# Fitting an antibody to a Pseudomonas DUF1652 protein

The starting design was an antibody Fv directed at a DUF1652 domain-containing protein from Pseudomonas. All structures and binding outcomes here were computed, and none were measured.

Target: MNRLTLPQALELMRRHFRPLGLEVSFETPDSLLVRVLDPLTADPLLTVTGIRCNTKLTHKEIDRLIQALETDLEVIHPNNPFTRRTE

Starting Fv: VH: QVQLQQSGPGLVKPSQTLSLTCAISGDSITNTDSEWNWIRQSPSRGLEWLGRISYSFGWNNDYALSVKSRITINPDTSKNQFSLQLNSVTPEDTAVYYCAREYFKIPDFSVIWGQGTLVTVSS VL: DIQMTQSPSSLSASVGDRVTITCRASQTRRLYVAWYQQKPGKAPKLLIYAARYLQSGVPSRFSGSGSGTDFTLTISSLQPEDFATYYCQQQRGLYTFGQGTKVEIK

Predicted complex (target, then binder):
Amino acid sequence: MNRLTLPQALELMRRHFRPLGLEVSFETPDSLLVRVLDPLTADPLLTVTGIRCNTKLTHKEIDRLIQALETDLEVIHPNNPFTRRTE
Amino acid sequence: QVQLQQSGPGLVKPSQTLSLTCAISGDSITNTDSEWNWIRQSPSRGLEWLGRISYSFGWNNDYALSVKSRITINPDTSKNQFSLQLNSVTPEDTAVYYCAREYFKIPDFSVIWGQGTLVTVSS
Amino acid sequence: DIQMTQSPSSLSASVGDRVTITCRASQTRRLYVAWYQQKPGKAPKLLIYAARYLQSGVPSRFSGSGSGTDFTLTISSLQPEDFATYYCQQQRGLYTFGQGTKVEIK
Repeated sequence: MNRLTLPQALELMRRHFRPLGLEVSFETPDSLLVRVLDPLTADPLLTVTGIRCNTKLTHKEIDRLIQALETDLEVIHPNNPFTRRTE
Repeated sequence: QVQLQQSGPGLVKPSQTLSLTCAISGDSITNTDSEWNWIRQSPSRGLEWLGRISYSFGWNNDYALSVKSRITINPDTSKNQFSLQLNSVTPEDTAVYYCAREYFKIPDFSVIWGQGTLVTVSS
Repeated sequence: DIQMTQSPSSLSASVGDRVTITCRASQTRRLYVAWYQQKPGKAPKLLIYAARYLQSGVPSRFSGSGSGTDFTLTISSLQPEDFATYYCQQQRGLYTFGQGTKVEIK
């Protein structure tokens, strides 16, 4: 399983969430803040802090992060067509 | 204004390679907010998404599982075009083929389609 | 891969009718769903994206809803120009279309 750089991983995530937006910034040198954005208004639908960033990530690690974000979206915005609570 | 112009032969013999080109005007194939798709449509199978390419930290390709073993989508940045190649075609590959541009820049989302190309696979 | 099953395959309706088309996903995945309208001889036209967002220039009589595996396109009062074939498309990862629903004049 190939490892991706952090910028590559973030771009995979951004494309995954389309048409929703994804905004990522550093809180600290080794933690990330991620926002999932409304496609019409660009308002944050979800903000998650304290995401540990690695210099390289596998696709499996990226998938786990994506699933965590989607699960949080369903909890906060249960009317979103986005996810189910159990897989 | 973004427009997509398709070209390629309308008749392909079984076992050969179907090859189509989509020329882009009004946008760049390397625009990171755009994704470049091929879709086909037949009376018996309806609409089928075949795959896409996009540019971000190099070229990224995604192909539908049903055609993954036979499909290639390639960019040509010098001509601002992208192509579809589908190997080992059968009559079940007879369809109208479309290229399409998806644009993802919040709050703007849009999809623009090429004019369509009927490709018949027949002896 | 995710299959999308539309219901009904076809329907007959009169101008002014409320029309409802459903699309069901084969798997319990988090999905974005688009709805397309297609008239004979033309490329599909996007109506709804991300299950509920109306595309610019699309009349407000069109609306989308749904979550989980079940998604709905509604036309609140059918107009003469709405007689067409409608497709759902899931847009998570590798896209897939539903088989289509033909809306015909009664």

Binder residues carry H: (heavy) or L: (light) and are numbered sequentially along each chain; target residues have no prefix.

CDR-H1 and CDR-H2 faced Glu11, Arg15 and Arg18. CDR-H3 and CDR-L2 met the loop around Pro39, while CDR-L1 lay against Phe17, Pro19 and Leu20, and CDR-L3 reached Glu70. Each trial mutated the template, meaning the best design so far.

## Trial 1

Leucine in place of H:Ile106, valine in place of H:Phe109 and isoleucine in place of L:Arg30 increased predicted affinity. In CDR-H3, H:Leu106 kept Pro39 and traded Ala42 for Gly21, while H:Val109 settled against Pro19, which phenylalanine had only grazed. Neither residue at L:30 made lasting contact. No single mutation could be credited, and all were carried forward.

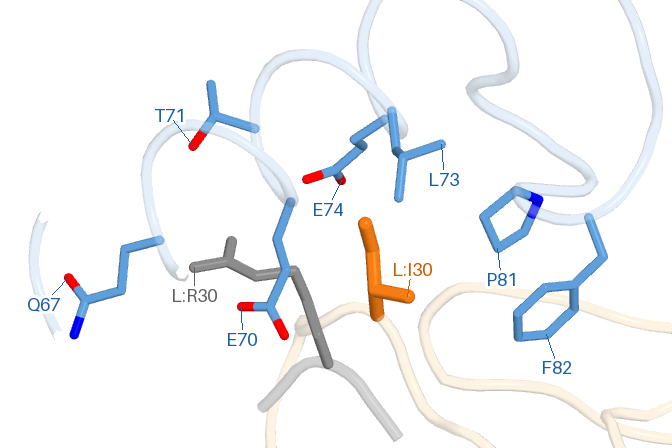
Isoleucine (orange) in place of L:Arg30 (gray), with target residues including Glu70, Leu73 and Glu74 in blue. Only one of the repeated predictions is pictured each time, with dashes for its possible hydrogen bonds; the text follows the consensus of the predictions, so the two can differ.

## Trial 2

Lysine in place of H:Pro107 probably improved binding, according to the prediction. Proline had rested on Leu40; lysine lay against Thr41 and formed a backbone-to-backbone hydrogen bond with Pro39. Proline lacks an amide hydrogen to donate, so the gain may have owed more to backbone than to charge. This became the template.

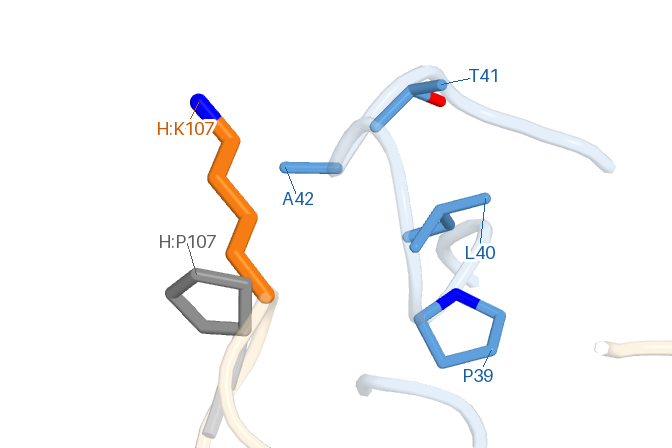
Lysine in place of H:Pro107, beside Pro39, Leu40 and Thr41.

## Trial 3

I'd call methionine in place of L:Tyr32, aspartate in place of L:Tyr49 and glutamate in place of L:Arg52 a heavy loser for predicted binding. The variant could not be placed reliably. In the template, L:Tyr32 met His16, Phe17 and Glu70, framework L:Tyr49 covered Pro19 and Pro39, and L:Arg52 paired with Asp38. Losing aromatic surface and putting acids near Asp38 were both plausible causes.

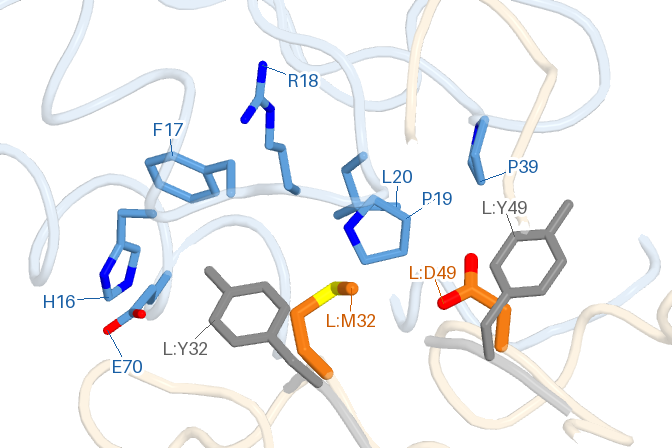
Methionine in place of L:Tyr32 and aspartate in place of L:Tyr49, overlaid on the template's pose near Phe17, Pro19 and Pro39.

## Trial 4

Glutamine in place of H:Asp33 and proline in place of L:Leu31 left predicted binding about where it was. The first gave up a salt bridge to Arg18, and the second lost leucine's hold on Glu70, Leu73 and Glu74. The contacts did not explain this tolerance. The template stayed.

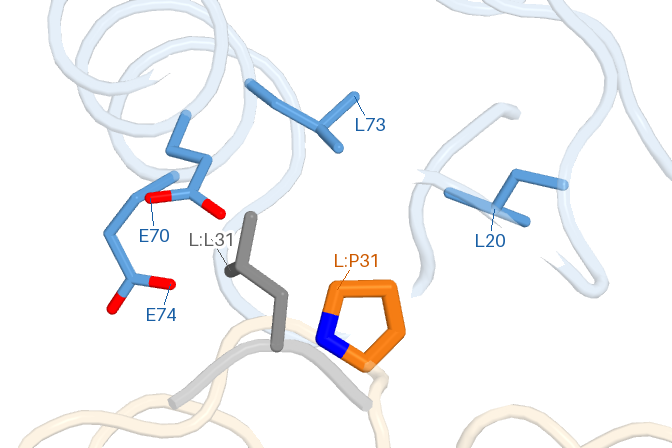
Proline in place of L:Leu31, near Glu70, Leu73 and Glu74.

## Trial 5

The variant with methionine in place of H:Ser56 and tryptophan in place of H:Phe57 was the weaker predicted binder. Both CDR-H2 residues still touched Glu11, but methionine could not reproduce serine's hydrogen bond to it, and tryptophan lost Gln8. Either loss could have mattered.

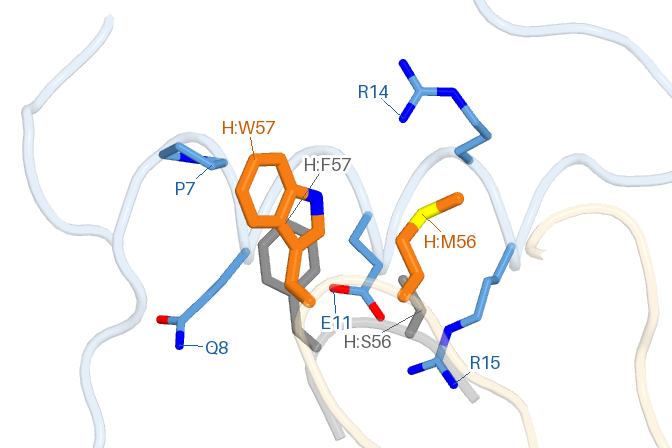
Methionine in place of H:Ser56 and tryptophan in place of H:Phe57, facing Pro7, Gln8 and Glu11.

## Trial 6

Arginine in place of H:Phe104, serine in place of L:Tyr32 and asparagine in place of L:Arg92 sharply decreased predicted affinity. No dependable pose emerged. The mutations removed the rings lying on Arg18, Pro19 and Phe17, along with the charge that paired L:Arg92 with Glu70. The new arginine may also have been repelled by Arg18.

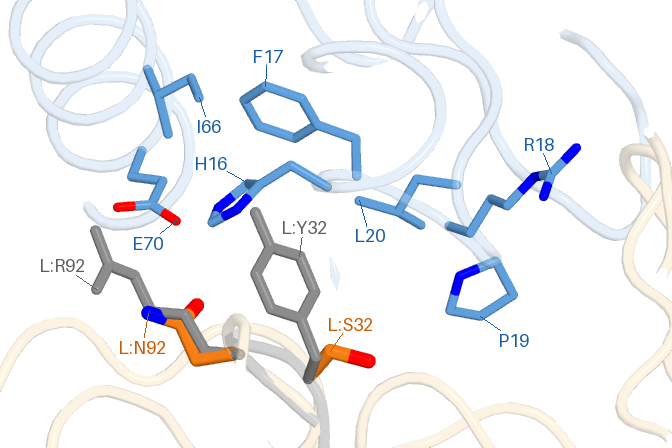
Serine in place of L:Tyr32 and asparagine in place of L:Arg92, overlaid on the template's pose near His16, Phe17 and Glu70.

## Trial 7

Histidine in place of H:Ser56 probably made no difference to computed binding. Like serine, it hydrogen-bonded to Glu11, suggesting that this position had room for a larger polar group. It also touched Arg15, where the changes were mixed: H:Asp62 gained a salt bridge, H:Tyr55 lost a backbone hydrogen bond, and the like-charged H:Arg52 drew close. Serine stayed.

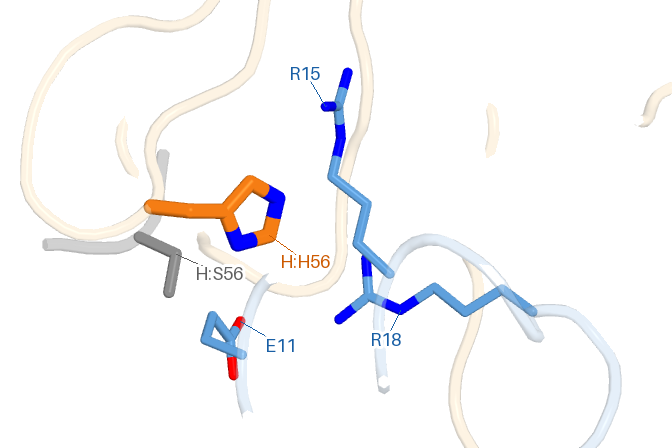
Histidine in place of H:Ser56, near Glu11 and Arg15.

## Trial 8

I'd call phenylalanine in place of L:Tyr53 a loser for predicted binding. This CDR-L2 ring still lay on Pro39 and Leu40, but without its hydroxyl it lost the hydrogen bond and contact with Asp38. That bond was the likeliest explanation, although H:Tyr55 also let go of Arg15.

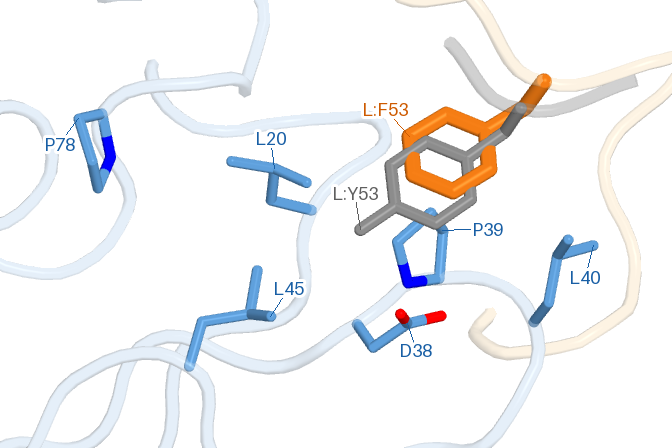
Phenylalanine in place of L:Tyr53, beside Asp38, Pro39 and Leu40.

## Trial 9

Serine in place of H:Leu106 and asparagine in place of L:Leu31 shifted predicted binding steeply downward. The variant had no trustworthy pose. H:Leu106 had nestled against Gly21, Leu37 and Pro39, a nonpolar patch poorly suited to serine. Since L:31 had tolerated proline in trial 4, I suspect H:106, though asparagine may have carried its own cost.

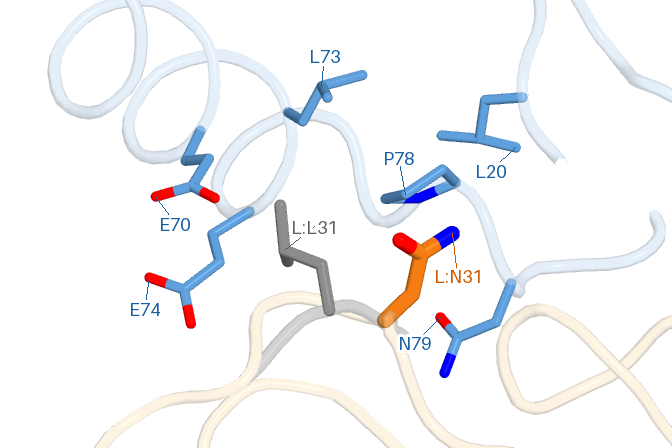
Asparagine in place of L:Leu31, overlaid on the template's pose near Leu20, Leu73 and Glu74.

## Trial 10

With tyrosine in place of H:Glu35, tryptophan in place of L:Tyr32 and phenylalanine in place of L:Ala50, the variant was by far the weaker predicted binder. Its position on the target was uncertain. H:Glu35 had formed salt bridges with Arg15 and Arg18, L:Tyr32 had lain on Phe17, and little L:Ala50 had touched Pro19. Every replacement was larger, so crowding was a possibility.

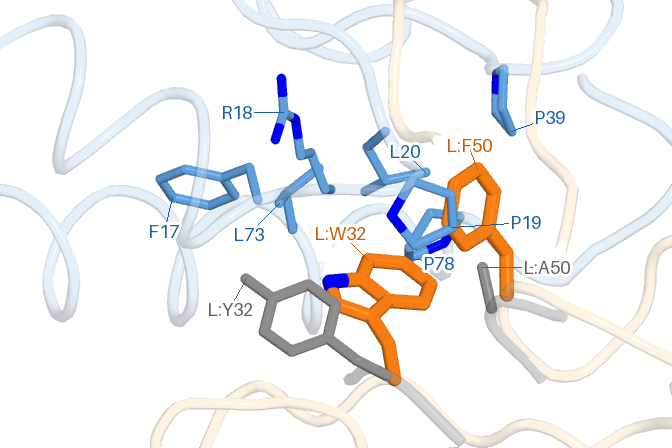
Tryptophan in place of L:Tyr32 and phenylalanine in place of L:Ala50, overlaid on the template's pose near Phe17, Pro19 and Leu20.

## Trial 11

Tyrosine in place of H:Glu35 and phenylalanine in place of L:Tyr32 increased predicted affinity. H:Tyr35 exchanged the salt bridges for packing against Arg15 and Arg18 and a hydrogen bond to Arg15; aromatic rings often sit well against arginine. L:Phe32 gave up His16 and the hydrogen bond to Glu70, but kept Phe17 and reached Leu20. Arg18 also changed partners, leaving H:Thr32 and H:Asp33 for L:Tyr95.

The pair became the template. Its shared H:Tyr35 suggested that trial 10's trouble lay in the bulky light-chain mutations.

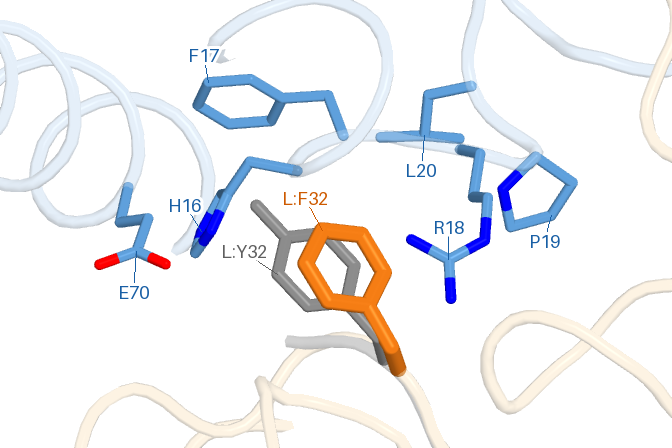
Phenylalanine in place of L:Tyr32, near Phe17, Leu20 and Glu70.

## Trial 12

Serine in place of H:Phe104 and tyrosine in place of L:Arg92 probably impaired binding, the prediction indicated. Serine kept Arg18 but lost Pro19. Tyrosine still touched His16, but offered Glu70 a neutral hydrogen bond instead of a salt bridge. As in trial 6, these positions changed together, so their costs could not be separated.

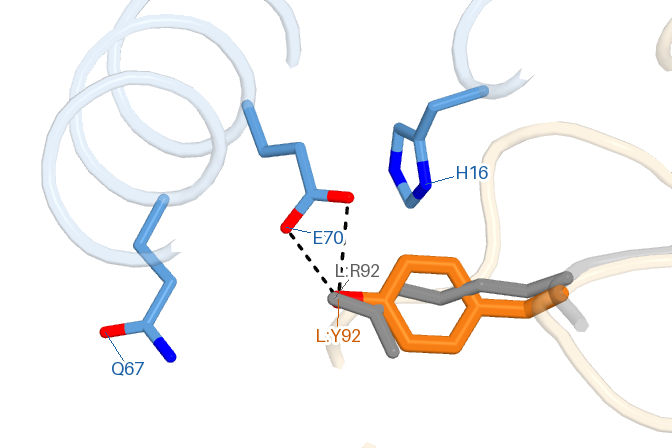
Tyrosine in place of L:Arg92, near His16 and Glu70.

## Trial 13

I'd call lysine in place of H:Leu106 and phenylalanine in place of L:Tyr53 a big loser for predicted binding. Lysine left Leu37 and Ala42 and scarcely reached Pro39, while phenylalanine lost Asp38 and Leu40. The drop exceeded that for L:Phe53 alone on an earlier template, suggesting that a charge suited the nonpolar patch poorly.

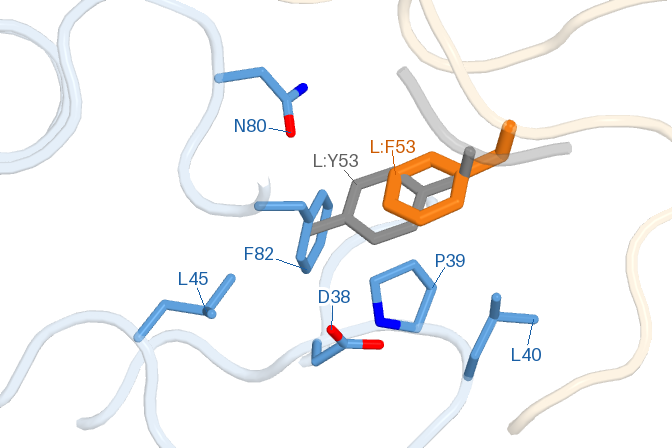
Phenylalanine in place of L:Tyr53, with Asp38, Pro39 and Leu40.

## Trial 14

Lysine in place of H:Tyr35 and histidine in place of L:Arg92 shifted predicted binding very unfavorably. No convincing pose was found. Lysine would have brought positive charge to Arg15 and Arg18, where tyrosine had fitted, and mostly neutral histidine would have been a poor substitute in the salt bridge to Glu70.

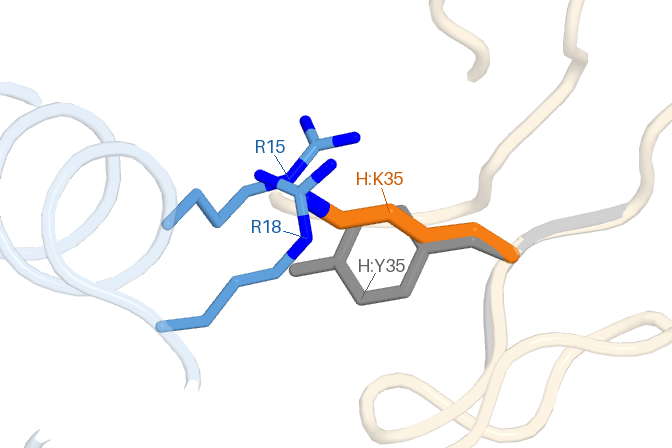
Lysine in place of H:Tyr35, overlaid on the template's pose beside Arg15 and Arg18.

## Trial 15

The variant with valine in place of L:Arg29 and isoleucine in place of L:Leu31 was the stronger predicted binder. Valine abandoned arginine's contacts with Glu70 and Thr71. L:Ile31 kept Leu73 and exchanged Glu70 and Glu74 for Leu20, which L:Phe32 released. Meanwhile, L:Ile30 now lay against Glu70 and Leu73, and L:Thr28 hydrogen-bonded to Glu74. The gain may have come from CDR-L1 resettling as a whole. Both mutations were kept.

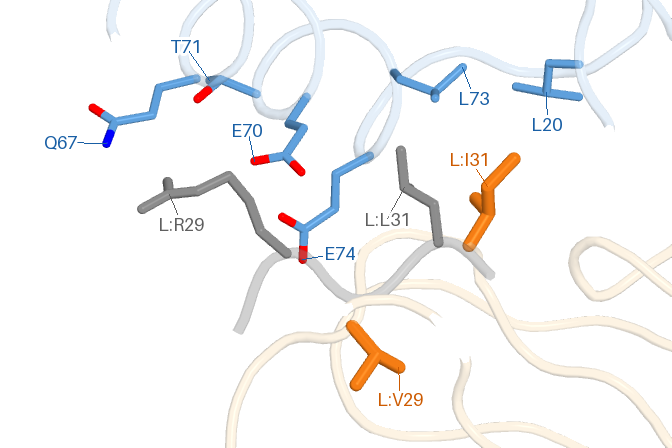
Valine in place of L:Arg29 and isoleucine in place of L:Leu31, near Leu20, Glu70, Leu73 and Glu74.

## What this target wants

The best design combined trials 1, 2, 11 and 15. It was predicted to bind far better than the start, with a confidently modelled interface.

Final Fv: VH: QVQLQQSGPGLVKPSQTLSLTCAISGDSITNTDSYWNWIRQSPSRGLEWLGRISYSFGWNNDYALSVKSRITINPDTSKNQFSLQLNSVTPEDTAVYYCAREYFKLKDVSVIWGQGTLVTVSS VL: DIQMTQSPSSLSASVGDRVTITCRASQTVIIFVAWYQQKPGKAPKLLIYAARYLQSGVPSRFSGSGSGTDFTLTISSLQPEDFATYYCQQQRGLYTFGQGTKVEIK

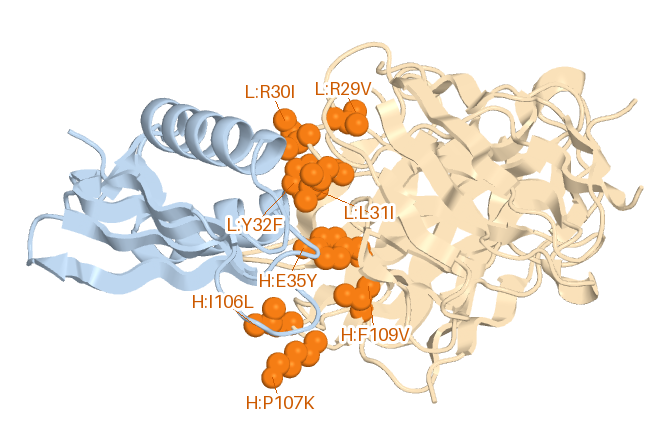
The final complex, with the target pale blue, the binder pale orange and mutated side chains as orange spheres.

The predictions favored nonpolar side chains on the target's nonpolar patches: leucine at H:106 against Leu37 and Pro39, isoleucines at L:30 and L:31 by Leu73, and aromatics at L:32 on Phe17 and at H:104 and L:49 on Pro19. They also favored tyrosine at H:35 against Arg15 and Arg18, and lysine over proline at H:107, with its backbone bonded to Pro39.

The preferred polar partners were tyrosine at L:53 for Asp38, serine or histidine at H:56 for Glu11, and arginine at L:92 for Glu70. Only H:107, L:53 and H:56 were tested alone, so the other preferences are less certain.

The predictions argued against polar or charged residues at H:106, positive charge facing Arg15 and Arg18, acids near Asp38, extra bulk at L:32 and L:50, and removing the hydroxyl of L:Tyr53.